# Mutating a minibinder against a cyclophilin-like domain

The target is a cyclophilin-like domain-containing protein from Anaeromassilibacillus sp. An172.

Target sequence: MTDIKVTVNGSVFNAKIYNDSPCAQQLLSKFPLTVTMSELNGNEKYYRFSESFQSNPENVGSINTGDIMLYQSDYLVLFYESHNTSYTYTRIGYITDTTGLKEAVGTGNPTVTFEIE

Starting minibinder: VTITKLKDGDYRYRFRVTVDGRVYEFESYQDNPNLTDEELQEIFEYYASREGIDSSIEVEYEREYEEE

Backbone model:
């Protein structure tokens, strides 16, 4: 596991990355990464890269608040609510303490910075 | 698409897209009331990929604004 810091609109969260996959290693090579994330259906914040990653989609079954995943080959997704899913994702990592995460992402388009600690 | 100004100062974009005779509805919350057609299309592409709709379909967007 690689320890990272995720800053959401100025609020800092500690997270861990599964550093044993090519997809996660490709993403880590882009850190420090600052993106403005978009939103769908009040459920998730996402950002589409202009390049594709070496994804390994799996049926994860359930999503936990703070999960960080790649959808398809180019969508970075930050989840801020728990739910079940039938979609496939490549697991990237997770925020370890999600207290205040939902409030930090807010309704609109959060600015999120990912960086290796 | 209907763009509703919310009391918190953000905007709800409610999409209604017809593809092959089926109507699909979804929402996106944004801080900008003036997203371009390209930006709206990117939101549709994300939604479409999840629903098994051809995400390469280009949609023409008509805008209607309202306040909550």
């Amino acid at each position: 596991m690689t320890d990272i810091k995720v800053t959401v609109n100025g609020s800092v969260f500690n997270a861990k990355i599964y550093n044993d996959s090519p997809c996660a290693q490709q993403l880590l090579s882009k850190f420090p990464l600052t993106v403005t994330m978009s939103e769908l259906n009040g459920n998730e914040k996402y950002y589409r890269f202009s390049e594709s990653f070496q994804s390994n989609p799996e049926n994860v079954g359930s999503i936990n608040t703070g999960d960080i995943m790649l959808y398809q080959s180019d969508y970075l997704v930050l989840f801020y609510e728990s739910h079940n899913t039938s979609y496939t994702y490549t697991r990237i990592g997770y925020i370890t303490d999600t207290t205040g995460l939902k409030e930090a992402v807010g309704t609109g388009n959060p600015t999120v910075t990912f960086e290796i600690e | 698409v209907t763009i509703t100004k919310l009391k918190d100062g953000d905007y709800r974009y409610r999409f209604r897209v017809t593809v092959d005779g089926r109507v699909y509805e979804f929402e996106s919350y944004q801080d900008n009331p003036n997203l371009t057609d390209e930006e709206l299309q990117e939101i549709f592409e994300y939604y479409a990929s999840r629903e098994g709709i051809d995400s390469s379909i280009e949609v023409e967007y008509e805008r209607e604004y309202e306040e909550e």

All structures and binding outcomes here are computed, and none has been measured.

## Asp10→Thr + Ser28→Lys + Tyr46→Arg

For this variant, the model expects binding to fall sharply from that of the starting design, which stays the current lead. No reliable pose emerges. In the lead, binder Tyr46 lies against the target's Leu40, Glu44, Tyr46 and Tyr75, and arginine would plausibly replace that ring poorly. Binder Asp10 and Ser28 also hydrogen-bond to the target backbone at Gly108 and Glu39, so any of the three mutations could matter.

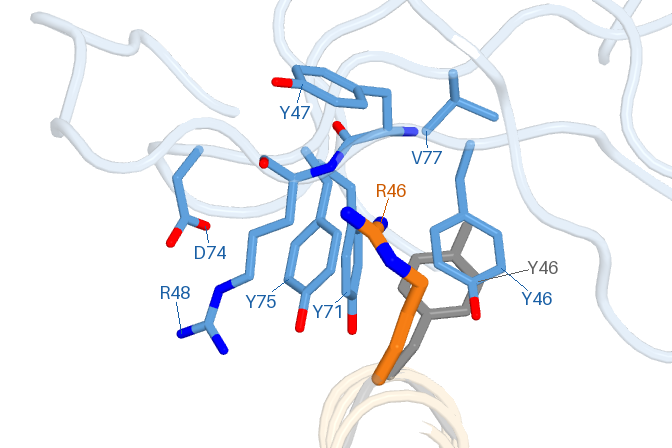
Tyr46→Arg laid onto the earlier pose near target Tyr46, Arg48, Tyr71 and Tyr75, with the old side chain gray, the new one orange and target residues blue. Here and below, any dashes link polar atoms that lie close in one sampled model; the text goes by what most predictions agree on, which may be fewer bonds.

## Asp31→Tyr + Ile43→Val

This pair is predicted to underperform the current lead. Asp31, in a binder loop, hydrogen-bonds to target Asn109. The tyrosine instead reaches target Glu39, Gly42, Thr107 and Tyr80, while binder Val43 meets target Leu40. The pose shifts, and binder Asp8 and Asp10 lose their hold on target Thr107 and Gly108, apparently more than the new contacts repay.

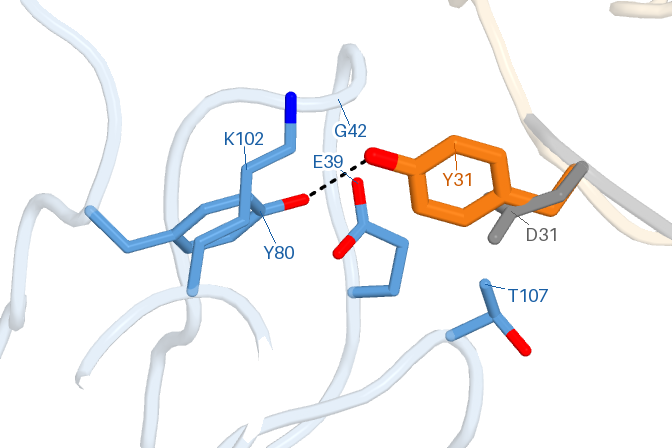
Asp31→Tyr near target Glu39, Gly42, Tyr80 and Thr107, with the old binder laid onto the new pose.

## Glu42→Phe + Glu45→Ile + Arg50→Leu

Given these helix mutations, the model would expect diminished binding. The binder docks differently, with Phe42 against target Leu40, Glu44, Tyr71, Val77 and Tyr89, and Ile45 against Tyr71 and Tyr87. They take over the patch that binder Arg50 covered, leaving Leu50 without a lasting contact. The salt bridges to target Arg48 and Glu44 both go, and the added hydrophobic surface does not seem to compensate.

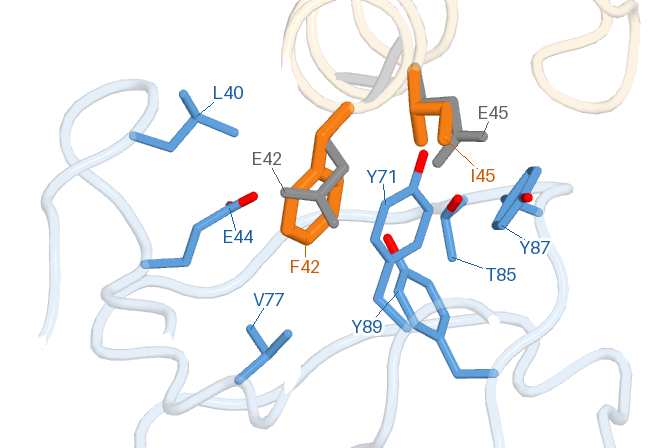
Glu42→Phe and Glu45→Ile near target Leu40, Tyr71, Tyr87 and Tyr89, with the old binder laid onto the new pose.

## Phe26→Tyr + Ser28→Val + Arg50→Leu

Carrying these mutations, the binder forms a weaker predicted interaction than the current lead. Leu50 now rests on target Tyr71 and Tyr87, but lacks arginine's contacts with Leu40 and Glu44. Binder Tyr26 and Val28 both lean on target Leu40, though valine has no hydroxyl for serine's bond to the Glu39 backbone. Bonds from binder Asp8 to Thr107 and Asp10 to Gly108 also disappear, so the cost may be spread widely.

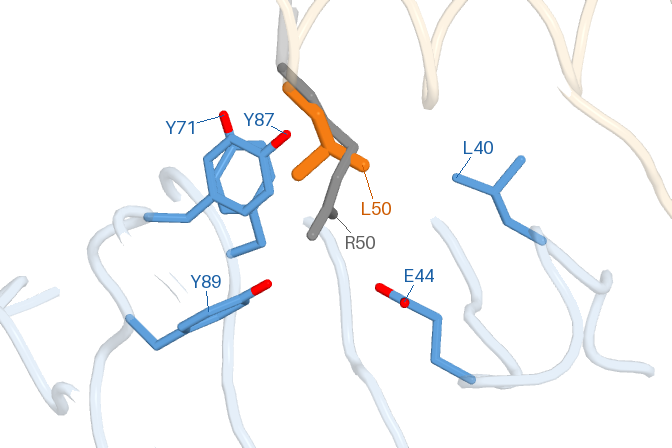
Arg50→Leu beside target Leu40, Glu44, Tyr71 and Tyr87.

## Asp8→Thr + Ser49→Phe

For predicted binding, this pair is beneficial, and the variant becomes the current lead. Binder Ser49 offered a backbone hydrogen bond to target Tyr71, whereas phenylalanine lays a ring against Tyr71 and Gln72. Binder Thr8 preserves the bond to target Thr107, and Asp10 adds another, although Asp31 loses some contact with Gly108 and Asn109. The new aromatic packing is a plausible source of the gain, but the two mutations are not tested apart.

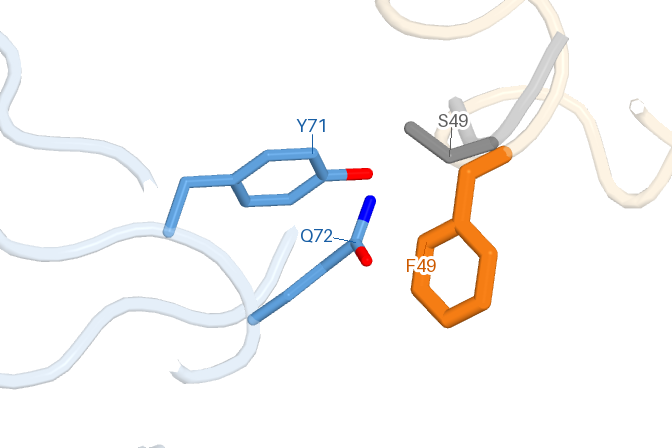
Ser49→Phe beside target Tyr71 and Gln72.

## Tyr29→Met + Glu45→Asp + Tyr46→Phe

What these mutations do, in the model, is reduce binding. Binder Phe46 keeps most of the tyrosine's packing but, without the hydroxyl, loses target Glu44. Met29, on the binder's third strand, still touches target Glu39 and Thr107, yet gives up Gly42 and the backbone bond to Glu39. Binder Glu45 only grazes target Arg48 in the current lead, so shortening it probably matters least.

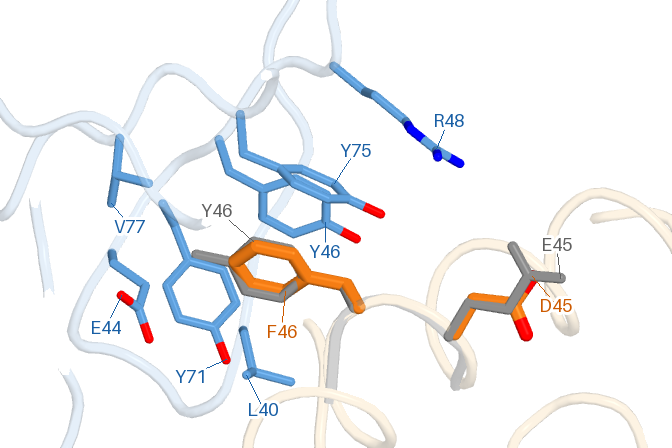
Tyr46→Phe and Glu45→Asp near target Leu40, Glu44, Tyr46, Arg48 and Tyr75.

## Gln30→His + Phe49→Trp + Glu51→Ile

Here the model expects binding to fall steeply, and it settles on no pose. Binder Gln30 bridges target Ser38 and Asn109 with hydrogen bonds, a geometry that histidine may not reproduce. Isoleucine cannot make binder Glu51's side-chain bond to target Tyr87, and tryptophan needs more room beside Tyr71 and Gln72. Their individual effects cannot be separated.

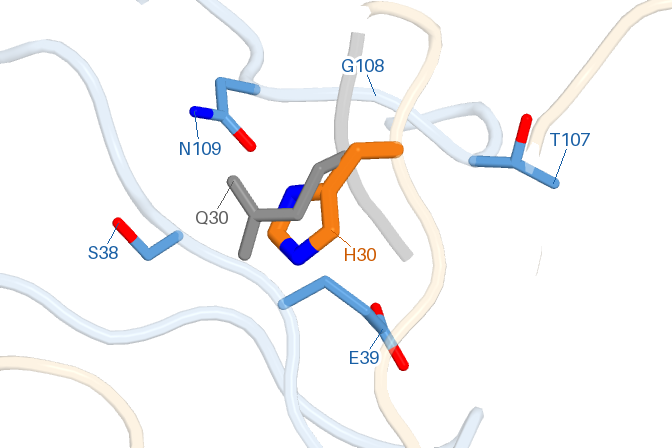
Gln30→His near target Ser38, Glu39 and Asn109.

## Asp10→Glu + Glu27→Asp + Tyr46→Phe

Against the current lead, this set is predicted to underperform by a wide margin. Binder Asp27 retains the bonds to target Asn41, as one would expect of main-chain contacts. The longer Glu10 still touches target Thr107 but loses its hydrogen bond and the Gly108 contact, and binder Thr8 lets go of Thr107 too. Phe46 loses target Glu44 and Tyr71. These conservative-looking mutations seem to loosen two separate anchors.

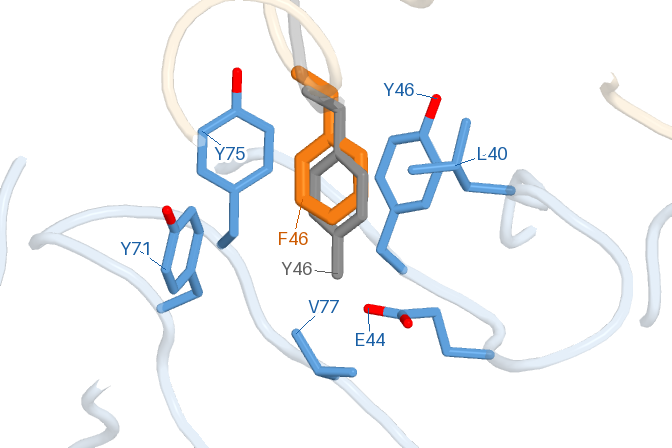
Tyr46→Phe among target Leu40, Glu44, Tyr46, Tyr71 and Tyr75.

## Asp31→Asn + Arg50→Glu

Given this pair, the model would expect greatly diminished binding, with no dependable pose. Binder Arg50 lies across target Leu40, Tyr71 and Tyr87 and forms a salt bridge with Glu44. Glutamate would put a like charge near Glu44, so repulsion is a reasonable suspect. The mutation beside target Asn109 looks milder, but may contribute.

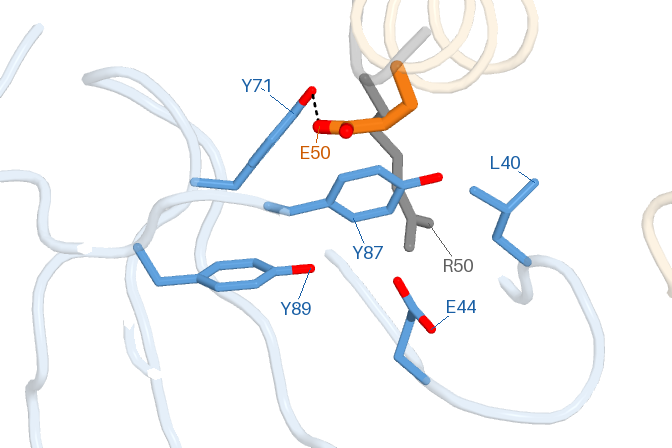
Arg50→Glu near target Leu40, Glu44, Tyr71 and Tyr87.

## Phe26→Leu + Glu42→Asp + Arg50→Glu

With these mutations, the predicted interaction is much weaker than the current lead's, and the binder cannot be placed reliably. Binder Phe26 and Glu42 only brush the target, though they could matter to the fold. A second large drop with Glu50, in different company, strengthens the case against an acid near target Glu44.

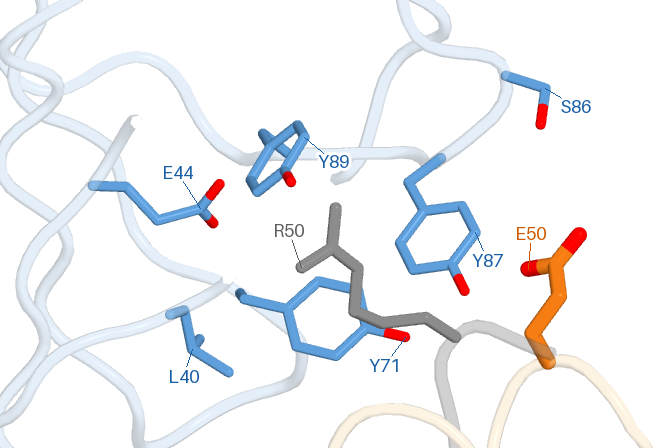
Arg50→Glu with target Leu40, Glu44, Tyr71, Tyr87 and Tyr89.

## Ser28→Ala + Ile43→Val + Arg50→His

For modelled binding, this combination is strongly detrimental, again leaving the pose unresolved. Alanine removes the binder hydroxyl that bonds to the target's Glu39 backbone. Histidine is shorter and stiffer than arginine and may fit poorly between target Leu40 and Tyr71. Binder Ile43 is marginal to the interface, so its contacts explain little.

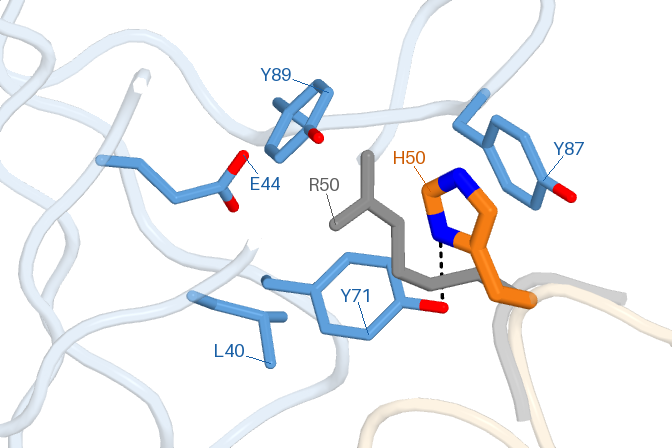
Arg50→His near target Leu40, Glu44, Tyr71 and Tyr87.

## Asp10→Leu + Tyr46→Arg + Phe49→Asp

What this set does is cut predicted binding severely, and no convincing complex forms. Binder Leu10 has no polar side chain to offer target Thr107. Arg46 and Asp49 replace the two binder rings that flank target Tyr71 with charges, which probably suit this largely aromatic surface badly.

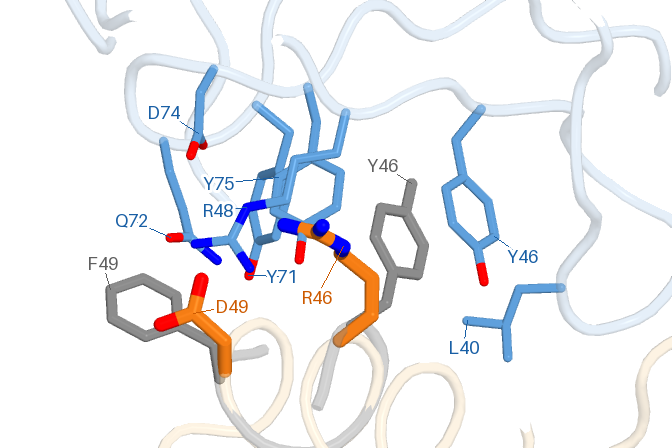
Tyr46→Arg and Phe49→Asp laid onto the earlier pose near target Leu40, Tyr46, Tyr71, Gln72 and Tyr75.

## Asp31→Ser + Phe49→Gly + Arg50→Met

For this trio, the model expects binding to rise, and it becomes the current lead, with Thr8 carried along. Binder Met50 keeps the packing on target Leu40 and Tyr71 and the backbone bond to Tyr71, so the Glu44 salt bridge proves dispensable here. Gly49 gives up the ring's contacts but bonds through its backbone to target Tyr87, which binder Glu51 releases. Binder Tyr46 gains a backbone bond to Tyr71, and Ser31 adds one to the main chain of target Asn109.

Removing bulk may let the helix backbone settle against the target's tyrosines, although no single mutation can be credited.

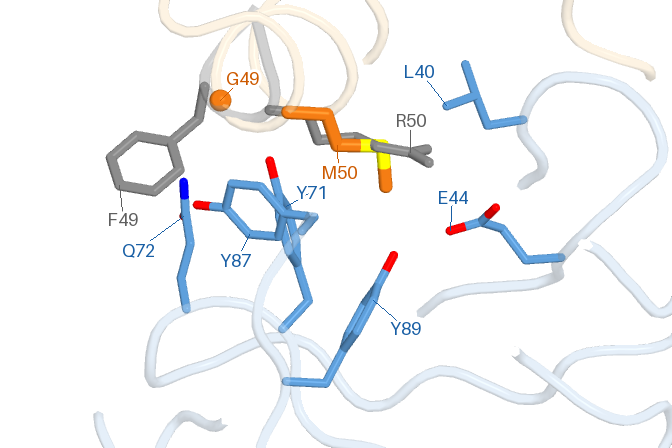
Arg50→Met and Phe49→Gly beside target Leu40, Tyr71, Gln72 and Tyr87.

## Phe26→Asn + Gln30→Asn

This variant is predicted to fall far short of the current lead and has no trustworthy pose. Asn30 keeps the amide but is one carbon shorter, perhaps too short to span target Ser38 and Asn109. Binder Phe26 has little contact with the target, but making it small and polar could unsettle the binder's own packing.

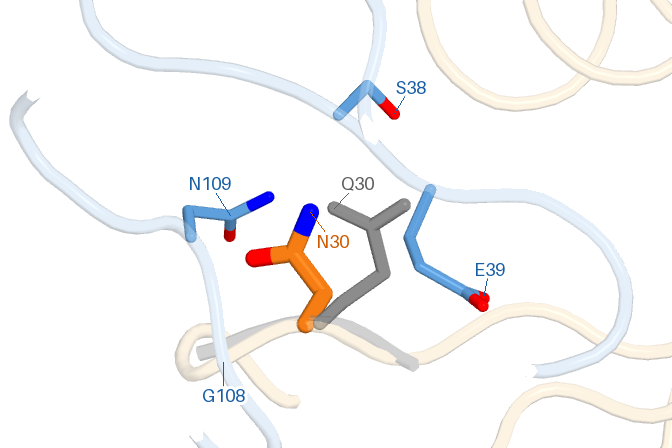
Gln30→Asn laid onto the earlier pose near target Ser38, Glu39 and Asn109.

## Ser31→Pro + Ile43→Met

Given these two mutations, the model would expect much poorer binding. Proline has neither a backbone NH nor a hydroxyl, and binder residue 31 loses its bonds to target Asn109, touching Thr107 instead. Binder Thr8 loses target Thr107 and Asp10 loses Gly108, while Met43 stays peripheral. New bonds from binder Tyr29 to Gly108 and Glu42 to Ser38 apparently cannot replace the old network.

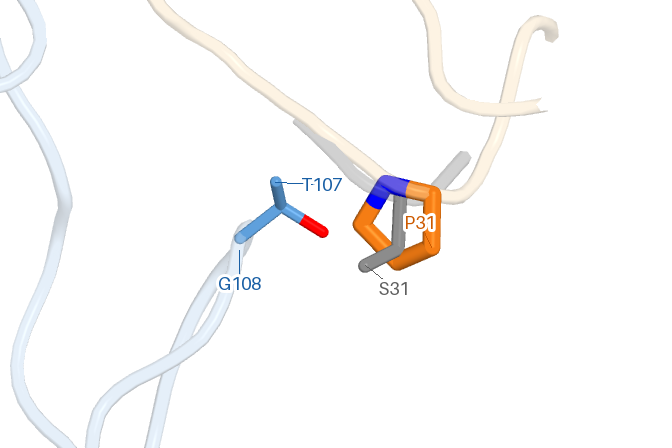
Ser31→Pro near target Thr107 and Gly108, with the old binder laid onto the new pose.

## Asn32→His + Gly49→Met

Carrying this pair, the binder makes a weaker computed interaction than the current lead. Binder residue 32 only skims target Asn109 in either form. Met49 packs against target Tyr71, Gln72 and Tyr75, and its backbone bond moves from Tyr87 to Tyr71. Binder Tyr46 loses its own backbone bond to Tyr71, as does Asp10 to Gly108. Phenylalanine at 49 was part of an earlier gain, so the value of bulk here probably depends on shape and neighbors.

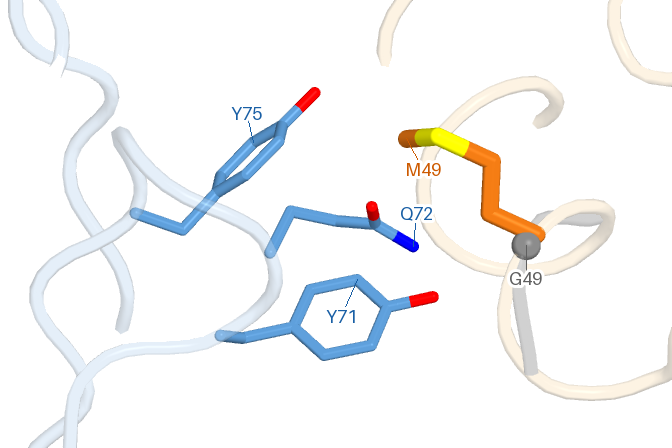
Gly49→Met beside target Tyr71, Gln72 and Tyr75.

## Asp10→Glu + Tyr11→Arg + Tyr29→Phe

For predicted binding, this set is highly detrimental, and the pose is left uncertain. Binder Asp10 hydrogen-bonds to both target Thr107 and the Gly108 backbone, a fit that the longer glutamate may again miss. Phe29 keeps the ring that lay on target Glu39, Gly42 and Thr107, and binder Tyr11 hardly reaches Thr107, so contacts say little about those two mutations.

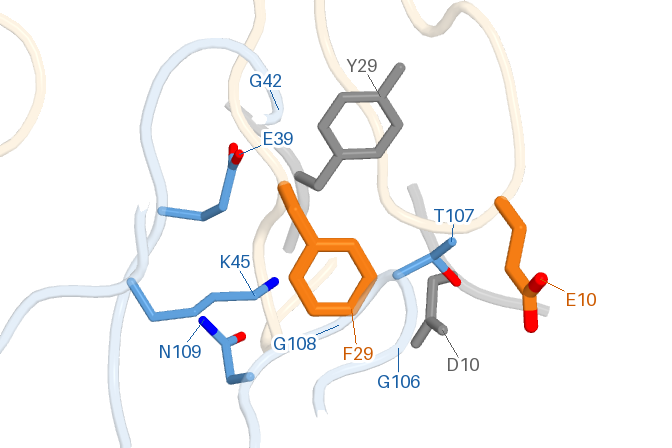
Tyr29→Phe and Asp10→Glu laid onto the earlier pose near target Glu39, Gly42, Thr107 and Gly108.

## The final design and what the target favors

The best design overall carries Asp8→Thr + Asp31→Ser + Ser49→Gly + Arg50→Met relative to the start. It is predicted to bind far better than the starting design, and its interface is modelled with confidence.

Final sequence: VTITKLKTGDYRYRFRVTVDGRVYEFESYQSNPNLTDEELQEIFEYYAGMEGIDSSIEVEYEREYEEE

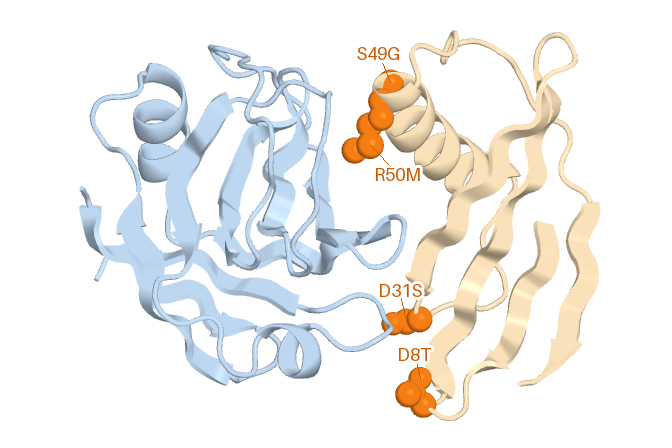
The final complex, with the target pale blue, the binder pale orange and side chains that differ from the start as orange spheres.

The predictions favor a binder that holds two neighboring surfaces, though each side-chain preference is inferred from mutations made in combination. One surface is polar, comprising target Ser38, Glu39 and Asn41 and the Thr107–Asn109 loop. The binder's third strand meets it through the backbone at 27 and 29, a hydroxyl at Ser28, a ring at Tyr29 and a full-length amide at Gln30. The target loop suits short hydrogen-bonding residues: Thr8, Ser31 and especially Asp10, whose every replacement comes with a large predicted loss.

The other surface is built around target Leu40 and Tyr71, with Glu44 alongside. Here the predictions favor tyrosine at binder position 46, supplying both a ring and a hydroxyl for Glu44, with binder Tyr47 covering Leu40. Position 50 suits a long, unbranched side chain, methionine or arginine, and with methionine there, glycine at 49 is preferred.

The predictions argue against glutamate, histidine or leucine at binder position 50, arginine or phenylalanine at 46, and proline or tyrosine at 31. They also discourage added hydrophobic packing that comes at the expense of the hydrogen bonds to the target's Thr107–Asn109 loop.